# Shaping a Minibinder for a Streptomyces Acetyltransferase

The surface this binder covers is a stretch of strands and adjoining loops on a GNAT family N-acetyltransferase from Streptomyces, mixing greasy side chains, charges and exposed backbone. The 93-residue binder meets it with its first helix, several loops and its strands.

Target: MSFEPRTREQVAEVVSRSIASATATPRAEYQLAVVERKTGELIGSGRLATDPHQQRGATMGFVLHPDAWGVGYGLETVRLLLGLGFEELGLHRIWGARSPLNEASARTMAAAGMVEEGTVREHIFKAGRWRDSVVHAMLDSEWAAAPPQRA

Starting binder: MLSPFEQQVLIMFIKRDLKKLLKDLPKEESEEIQDEIASKVIGEYVNDPLNEFPKSVNIKNYELRLKEQGDDKVTYYLYKGDKYLGEIVFSNF

Predicted complex (target, then binder):
């Protein structure tokens, strides 16, 4: 599968209205809508959220509708979130967490250059139970060493 | 803990599958049923203290019955009266 250059219209997002405006709050949160260009349909979203207790650090997350799995949109989304964080926001470390059962997310984050770091026990309360999360992360030096993904 | 934006994403995921299963209805009627079902599912989920999706949602003569809530996806069966129409499958945050 080849990865052709894409225009900015491939992922619709309104970054200029981010919640992280220059008000009194130190936290920044960016949300991306993932829209399939051919259909105009929303197929997913991404999130990048900084934490004032983690200097130059942020969490990321993404979801895609199951109909959109297996065609590379996950990797595109992760790369856009990492690019936003490292290139636009000057972050040092970006991390995300997944269900231990989510092998597709693991492969997507690895393909983007993120490194699996370990398990956070009983991290999320969901469906009446505590669930573990597996952490993947990337550093600004690792991003800087990677080839550019888009023009 | 879903933000308003994230709630809208899930609503749109549910409507995506509903649109396919309700394709034989007039567009306006189909969209109204999609909106009502999706809003009720997500509204009940976000207010649930155990973060569980509702077991059943009923709008007019349509029923969505929970088949399974997994770590990454949720599956419902859609019925119109006694007639099975298909599955709704969507990702969750």
């Amino acid at each position: 599968m080849s990865f052709e250059p894409r225009t900015r219209e491939q992922v619709a997002e309104v970054v200029s209205r981010s919640i992280a405006s220059a008000t009194a709050t130190p936290r920044a949160e960016y949300q991306l809508a993932v829209v399939e260009r051919k259909t105009g349909e929303l197929i997913g979203s991404g999130r990048l959220a900084t934490d004032p207790h983690q200097q130059r650090g942020a969490t990321m997350g993404f979801v895609l509708h199951p109909d959109a799995w297996g065609v590379g949109y996950g990797l595109e989304t992760v790369r856009l979130l990492l690019g936003l964080g490292f290139e636009e926001l000057g972050l040092h470390r970006i991390w995300g967490a997944r269900s231990p059962l989510n092998e597709a997310s693991a492969r997507t984050m690895a393909a983007a250059g993120m490194v699996e770091e370990g398990t956070v026990r009983e991290h999320i309360f969901k469906a009446g139970r505590w669930r573990d999360s597996v952490v993947h992360a990337m550093l600004d030096s690792e991003w800087a060493a990677a080839p550019p993904q888009r023009a | 803990m879903l933000s308003p934006f994230e709630q809208q994403v899930l609503i749109m995921f549910i409507k995506r599958d509903l649109k396919k299963l309700l394709k034989d209805l007039p567009k306006e009627e189909s969209e109204e049923i999609q909106d009502e079902i999706a809003s009720k599912v997500i509204g009940e989920y976000v207010n649930d203290p155990l973060n569980e999706f509702p077991k059943s949602v009923n709008i007019k003569n349509y029923e969505l019955r929970l088949k399974e809530q997994g770590d990454d996806k949720v599956t419902y069966y859609l019925y119109k009266g006694d007639k099975y129409l298909g599955e709704i499958v969507f990702s969750n945050f």

Nobody has measured binding here; every structure and outcome is a model's prediction. Each candidate makes swaps in the template, the best binder so far, and is compared with it.

## 1. N92V

Q: Is N92V a gain, a loss or neutral for binding?

A: A predicted gain, so V92 enters the template. Like asparagine, valine in this binder loop only grazes target V63 and K126. Binder R16 gains contact with target D67, while binder V89 loses a backbone hydrogen bond to target H65. These shifts offer no clear explanation.

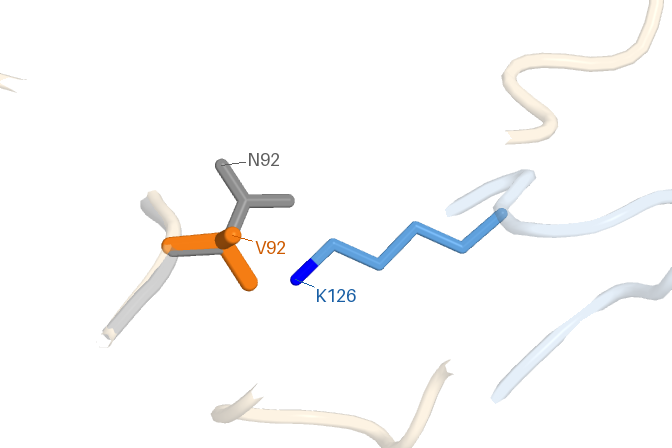
N92V beside target K126, with the old side chain gray, the new one orange and the target blue. Throughout, dashed lines are the polar contacts of just the one model drawn; only those that persist from model to model count as bonds in the text.

## 2. E36R

Q: Does E36R leave binding better or worse than the template's?

A: Neither; predicted binding is about equal, and the template stays. This position in the binder's second helix makes no lasting target contact with either charge.

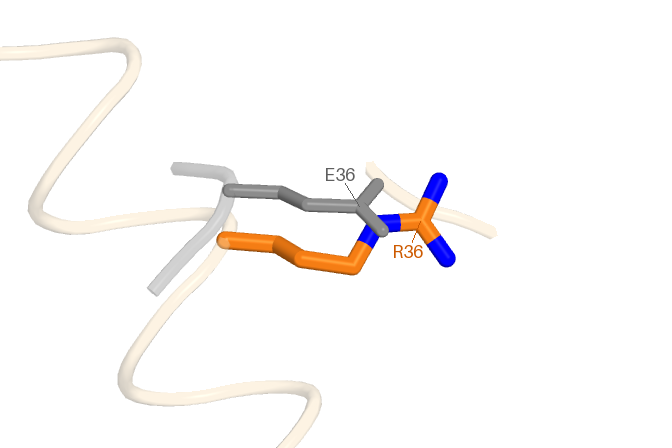
E36R, with no target residue near enough to draw.

## 3. S3G + F13L + R16K + V92K

Q: Does S3G + F13L + R16K + V92K improve recognition of the target?

A: No, predicted recognition is far worse, and the model cannot place the binder reliably. In the template, binder F13 lies against target I43, G44 and V63 through H65, and binder R16 forms salt bridges with target E41 and D67. Shortening both may undermine the first helix's hold, though the swaps at the lightly touching positions 3 and 92 could contribute.

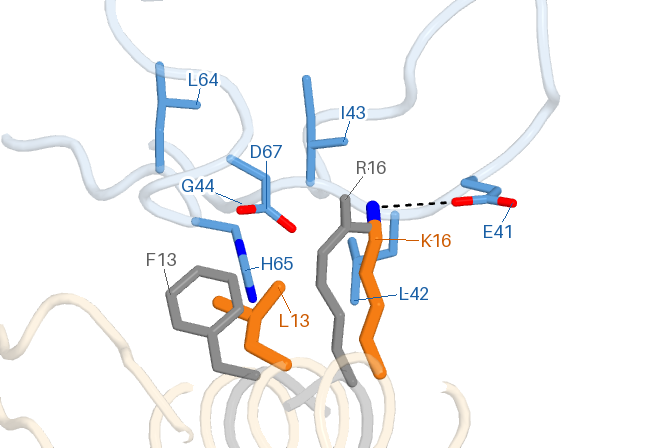
F13L and R16K among target E41, I43, H65 and D67.

## 4. I33L

Q: Does I33L make the binder bind better?

A: No, modelled binding stays about the same, and the template is unchanged. One greasy side chain replaces another in the second helix, and neither engages the target.

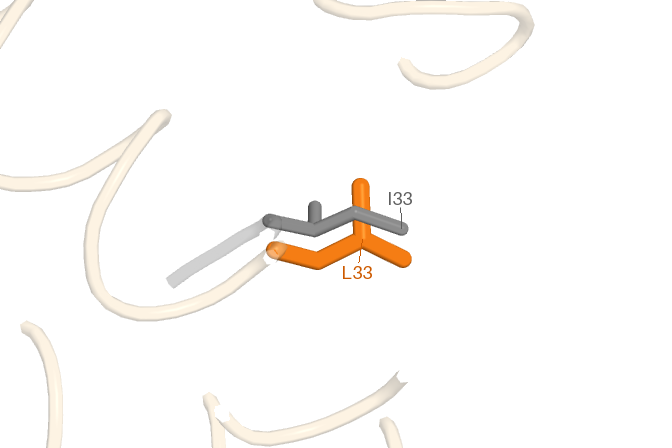
I33L, with no target residue close enough to show.

## 5. F13N + Q69F

Q: Gain, loss or neutral: what is F13N + Q69F?

A: A large predicted loss. Of the ring's target partners, the small, polar N13 keeps only H65, probably leaving a greasy patch poorly covered. Binder R16 also loses its salt bridge to target D67. On the binder's second strand, F69 adds target K126 to the existing A127 contact, but its own effect cannot be separated.

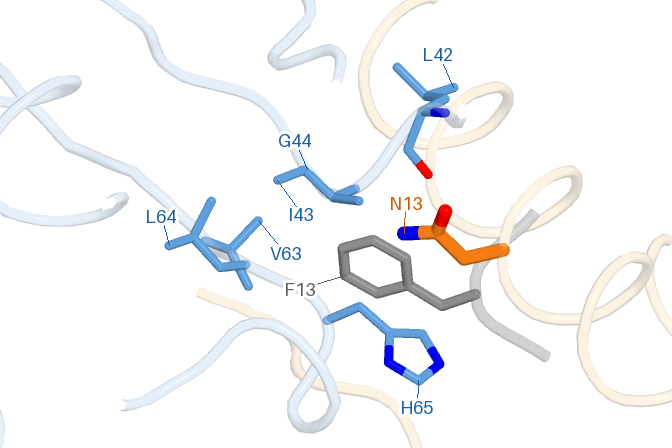
F13N facing target I43, G44, V63, L64 and H65.

## 6. V9A + F90M

Q: Is binding better or worse with V9A + F90M?

A: Far worse, the model predicts. Valine on the first helix rests against target L42; alanine loses that contact and merely brushes target V63. Binder F5 shifts from target Q31 toward G46, R47 and G61, suggesting that the helix resettles. Position 90, on the fourth strand, touches the target only lightly either way, though it could matter to the fold.

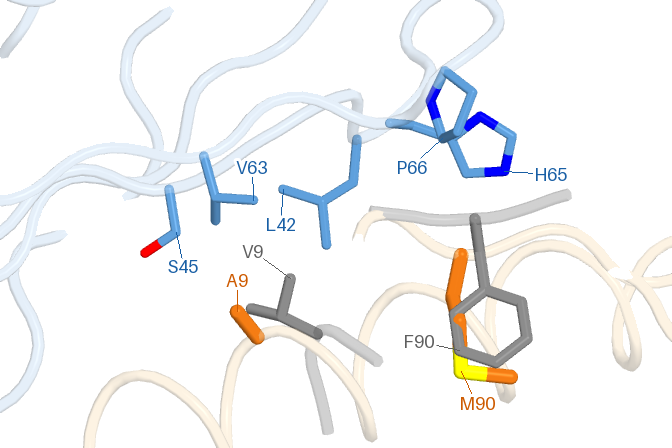
V9A and F90M near target L42, V63, H65 and P66.

## 7. R16L + K20R + D72T + F90W

Q: Is the target recognized better with R16L + K20R + D72T + F90W?

A: No, computed recognition worsens sharply. Uncharged L16 cannot form arginine's salt bridges to target E41 and D67, and R20, though positive, drops lysine's bridge to D67. In a binder loop, T72 loses aspartate's hydrogen bond to target N102, while W90 remains peripheral. The lost polar links plausibly share the blame.

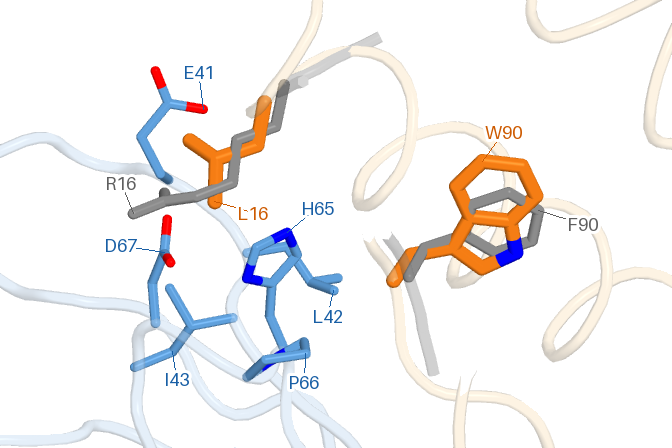
R16L and F90W near target E41, H65, P66 and D67.

## 8. R16K + E52V + D71E + V89I

Q: Does binding go up with R16K + E52V + D71E + V89I?

A: No, it is predicted to fall a long way. K16 keeps the salt bridge to target E41 but not to D67, perhaps because lysine lacks arginine's broad, forked tip. Binder L50 loses a backbone hydrogen bond to target A127. The other swaps preserve their contacts, including position 71's with target S99, R129 and R131, so the drop is only partly explained.

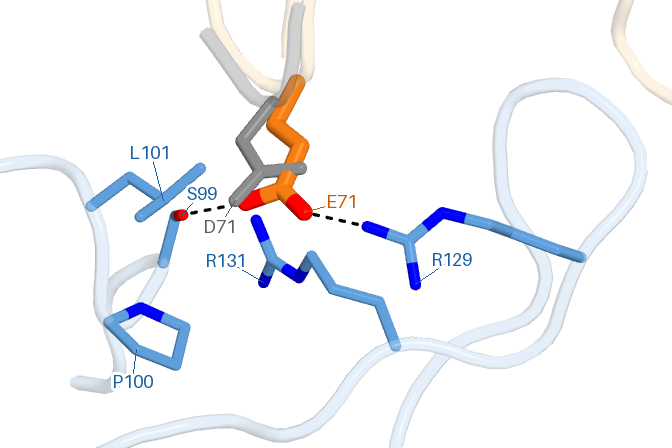
D71E beside target S99, R129 and R131.

## 9. D17S + S39E + N51Q + E63T

Q: How should D17S + S39E + N51Q + E63T be labelled: gain, loss or neutral?

A: As a predicted gain, and all four join the template. On the first helix, S17 keeps the hydrogen bond to target H65 while removing a negative charge near target D67, which may ease repulsion. In a loop, Q51 retains hydrogen bonds to the backbone of target F125 and A127 and adds contact with K126. Binder positions 39 and 63 stay clear of the target. No single swap can claim the credit.

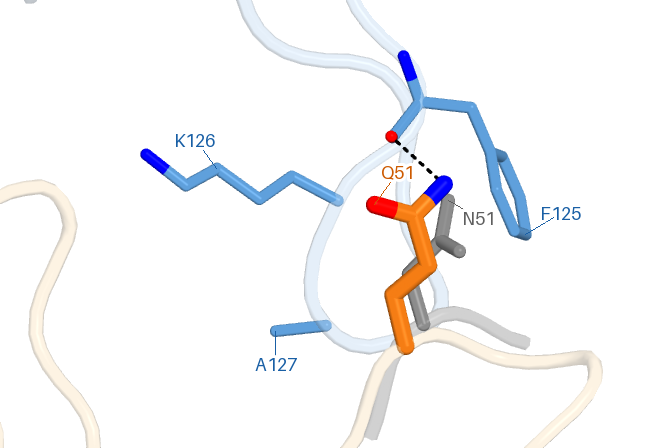
N51Q alongside target F125, K126 and A127.

## 10. E6I + Q69E

Q: Compared with the template, does E6I + Q69E bind better or worse?

A: Worse, by prediction. Binder position 6 trades a glancing contact with target R47 for one with Q31, and E69 still meets target A127. Elsewhere, binder F5, F13 and L50 lose contact with target S45, L64 and F125, respectively, hinting at a looser fit.

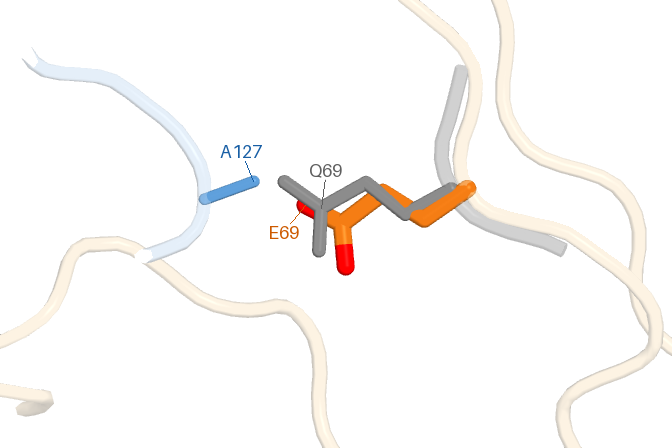
Q69E next to target A127.

## 11. D71A + D72E

Q: Does D71A + D72E confer improved recognition?

A: No, modelled recognition worsens. Alanine gives up the binder loop's hydrogen bonds to target S99 and K126 and its salt bridge to R129. The longer E72 still touches target N102 but loses the hydrogen bond, so reach may matter as well as charge.

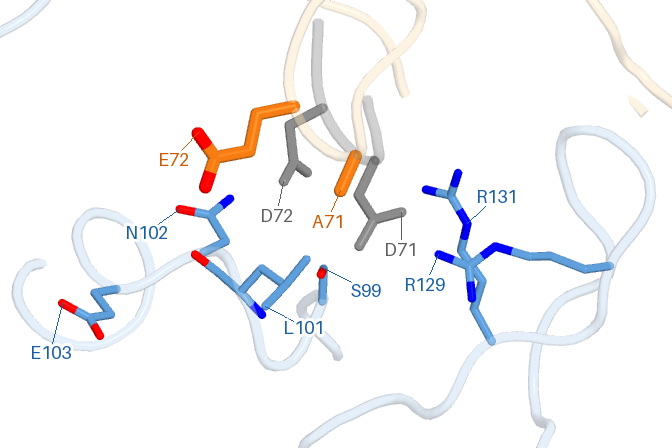
D71A and D72E near target S99, N102, R129 and R131.

## 12. Q51D + K73L

Q: Does Q51D + K73L make for better binding?

A: Yes, predicted binding goes up, and both swaps enter the template. On the third strand, lysine only skims target W69, whereas leucine settles against both P66 and W69, rings that suit a greasy partner. D51 stays against target K126 but loses the hydrogen bonds to F125 and A127. The new packing may outweigh that loss, though neither swap is tested alone.

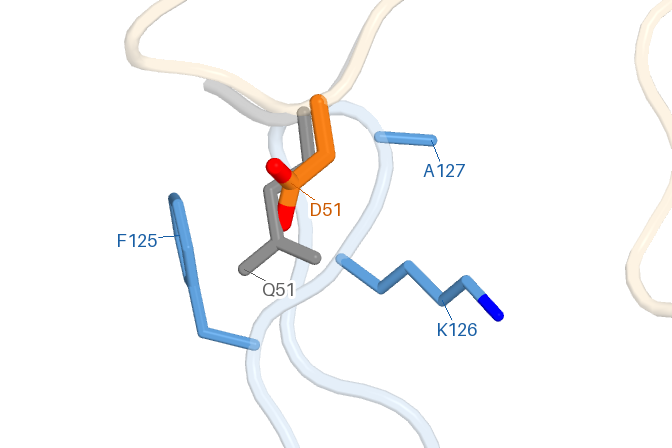
Q51D beside target F125, K126 and A127.

## 13. E6A + R16P + V92T + F93Y

Q: Does E6A + R16P + V92T + F93Y count as gain, loss or neutral?

A: A large computed loss. Proline removes arginine's salt bridges to target E36, E41 and D67 and may distort the first helix; nearby, binder S17 and K19 lose their links to target H65 and E41. Binder Y93 adds a hydrogen bond to target S45, while A6 and T92 make only faint contact.

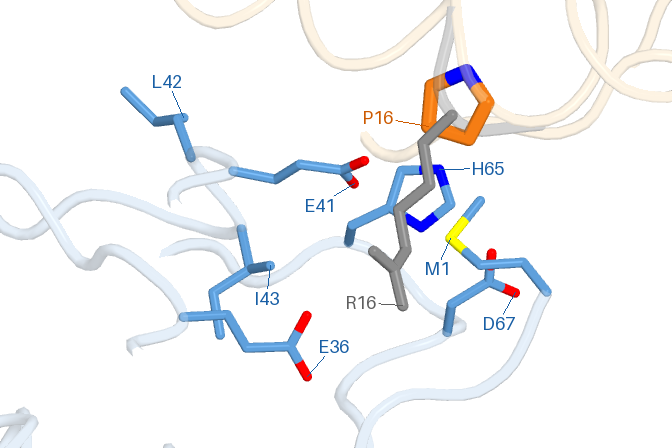
R16P among target E36, E41, H65 and D67.

## 14. S91G

Q: Does S91G leave binding better or worse?

A: Worse, the model predicts. On the binder's fourth strand, serine hydrogen-bonds to the backbone of target L64. Glycine has no hydroxyl to offer and may also loosen the strand. This lone swap ties the loss to position 91.

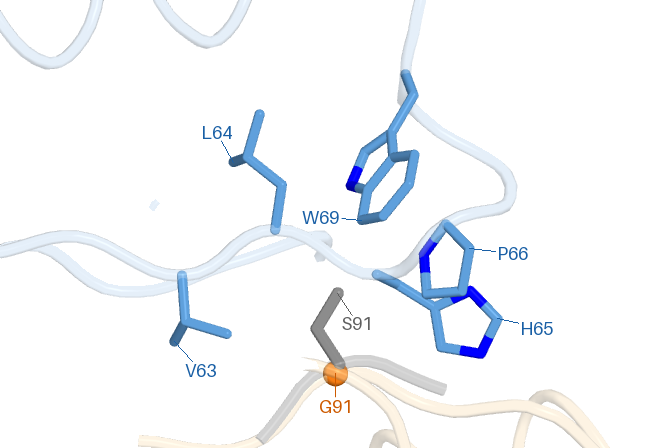
S91G near target V63, L64 and P66.

## 15. Q8M + F13Y

Q: Does recognition improve with Q8M + F13Y?

A: No, predicted recognition is far worse. Binder position 8 stays out of contact. Y13 gains a hydrogen bond to the backbone of target V63 but loses touch with L42 and L64. The hydroxyl may displace the ring from a snug site, although Q8M cannot be ruled out.

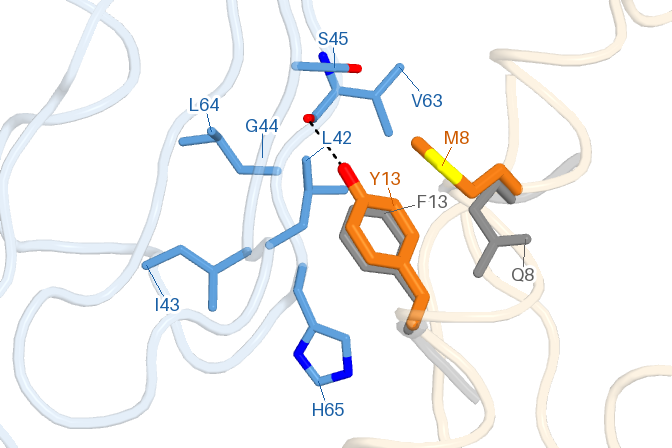
F13Y and Q8M, with target L42, I43, V63, L64 and H65.

## What this target wants

The best design is candidate 12, carrying D17S + S39E + N51D + E63T + K73L + N92V. It is predicted to bind far better than the start, with a confidently modelled interface.

Final binder: MLSPFEQQVLIMFIKRSLKKLLKDLPKEESEEIQDEIAEKVIGEYVNDPLDEFPKSVNIKNYTLRLKEQGDDLVTYYLYKGDKYLGEIVFSVF

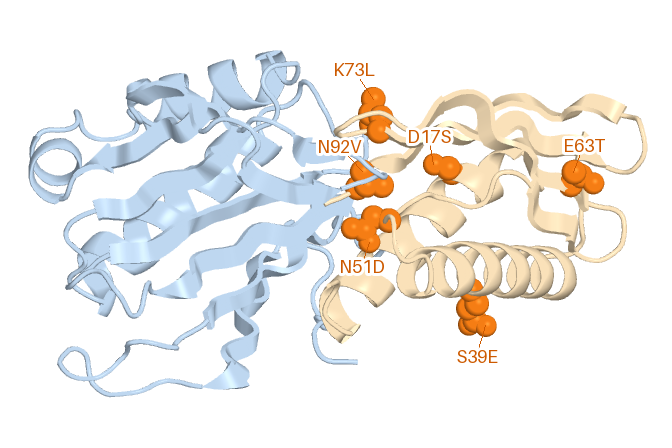
The final complex, with the target pale blue, the binder pale orange and changed side chains as orange spheres.

On the binder's first helix, the predictions favor greasy V9 and F13 against the patch around target L42, positive R16 and K20 toward the acidic cluster of target E36, E41 and D67, and neutral S17 beside target H65. Elsewhere they favor binder D71 and D72 facing target S99, R129 and N102, greasy L73 against target P66 and W69, and the hydroxyl of binder S91 at target L64. Valine is preferred to asparagine at binder position 92, for unclear reasons.

They argue against replacing binder F13 or R16, even with close relatives, shrinking V9, or stripping away the polar links at binder positions 71, 72 and 91. Most of these preferences are inferred from combined swaps; only those at 91 and 92 rest on swaps made alone.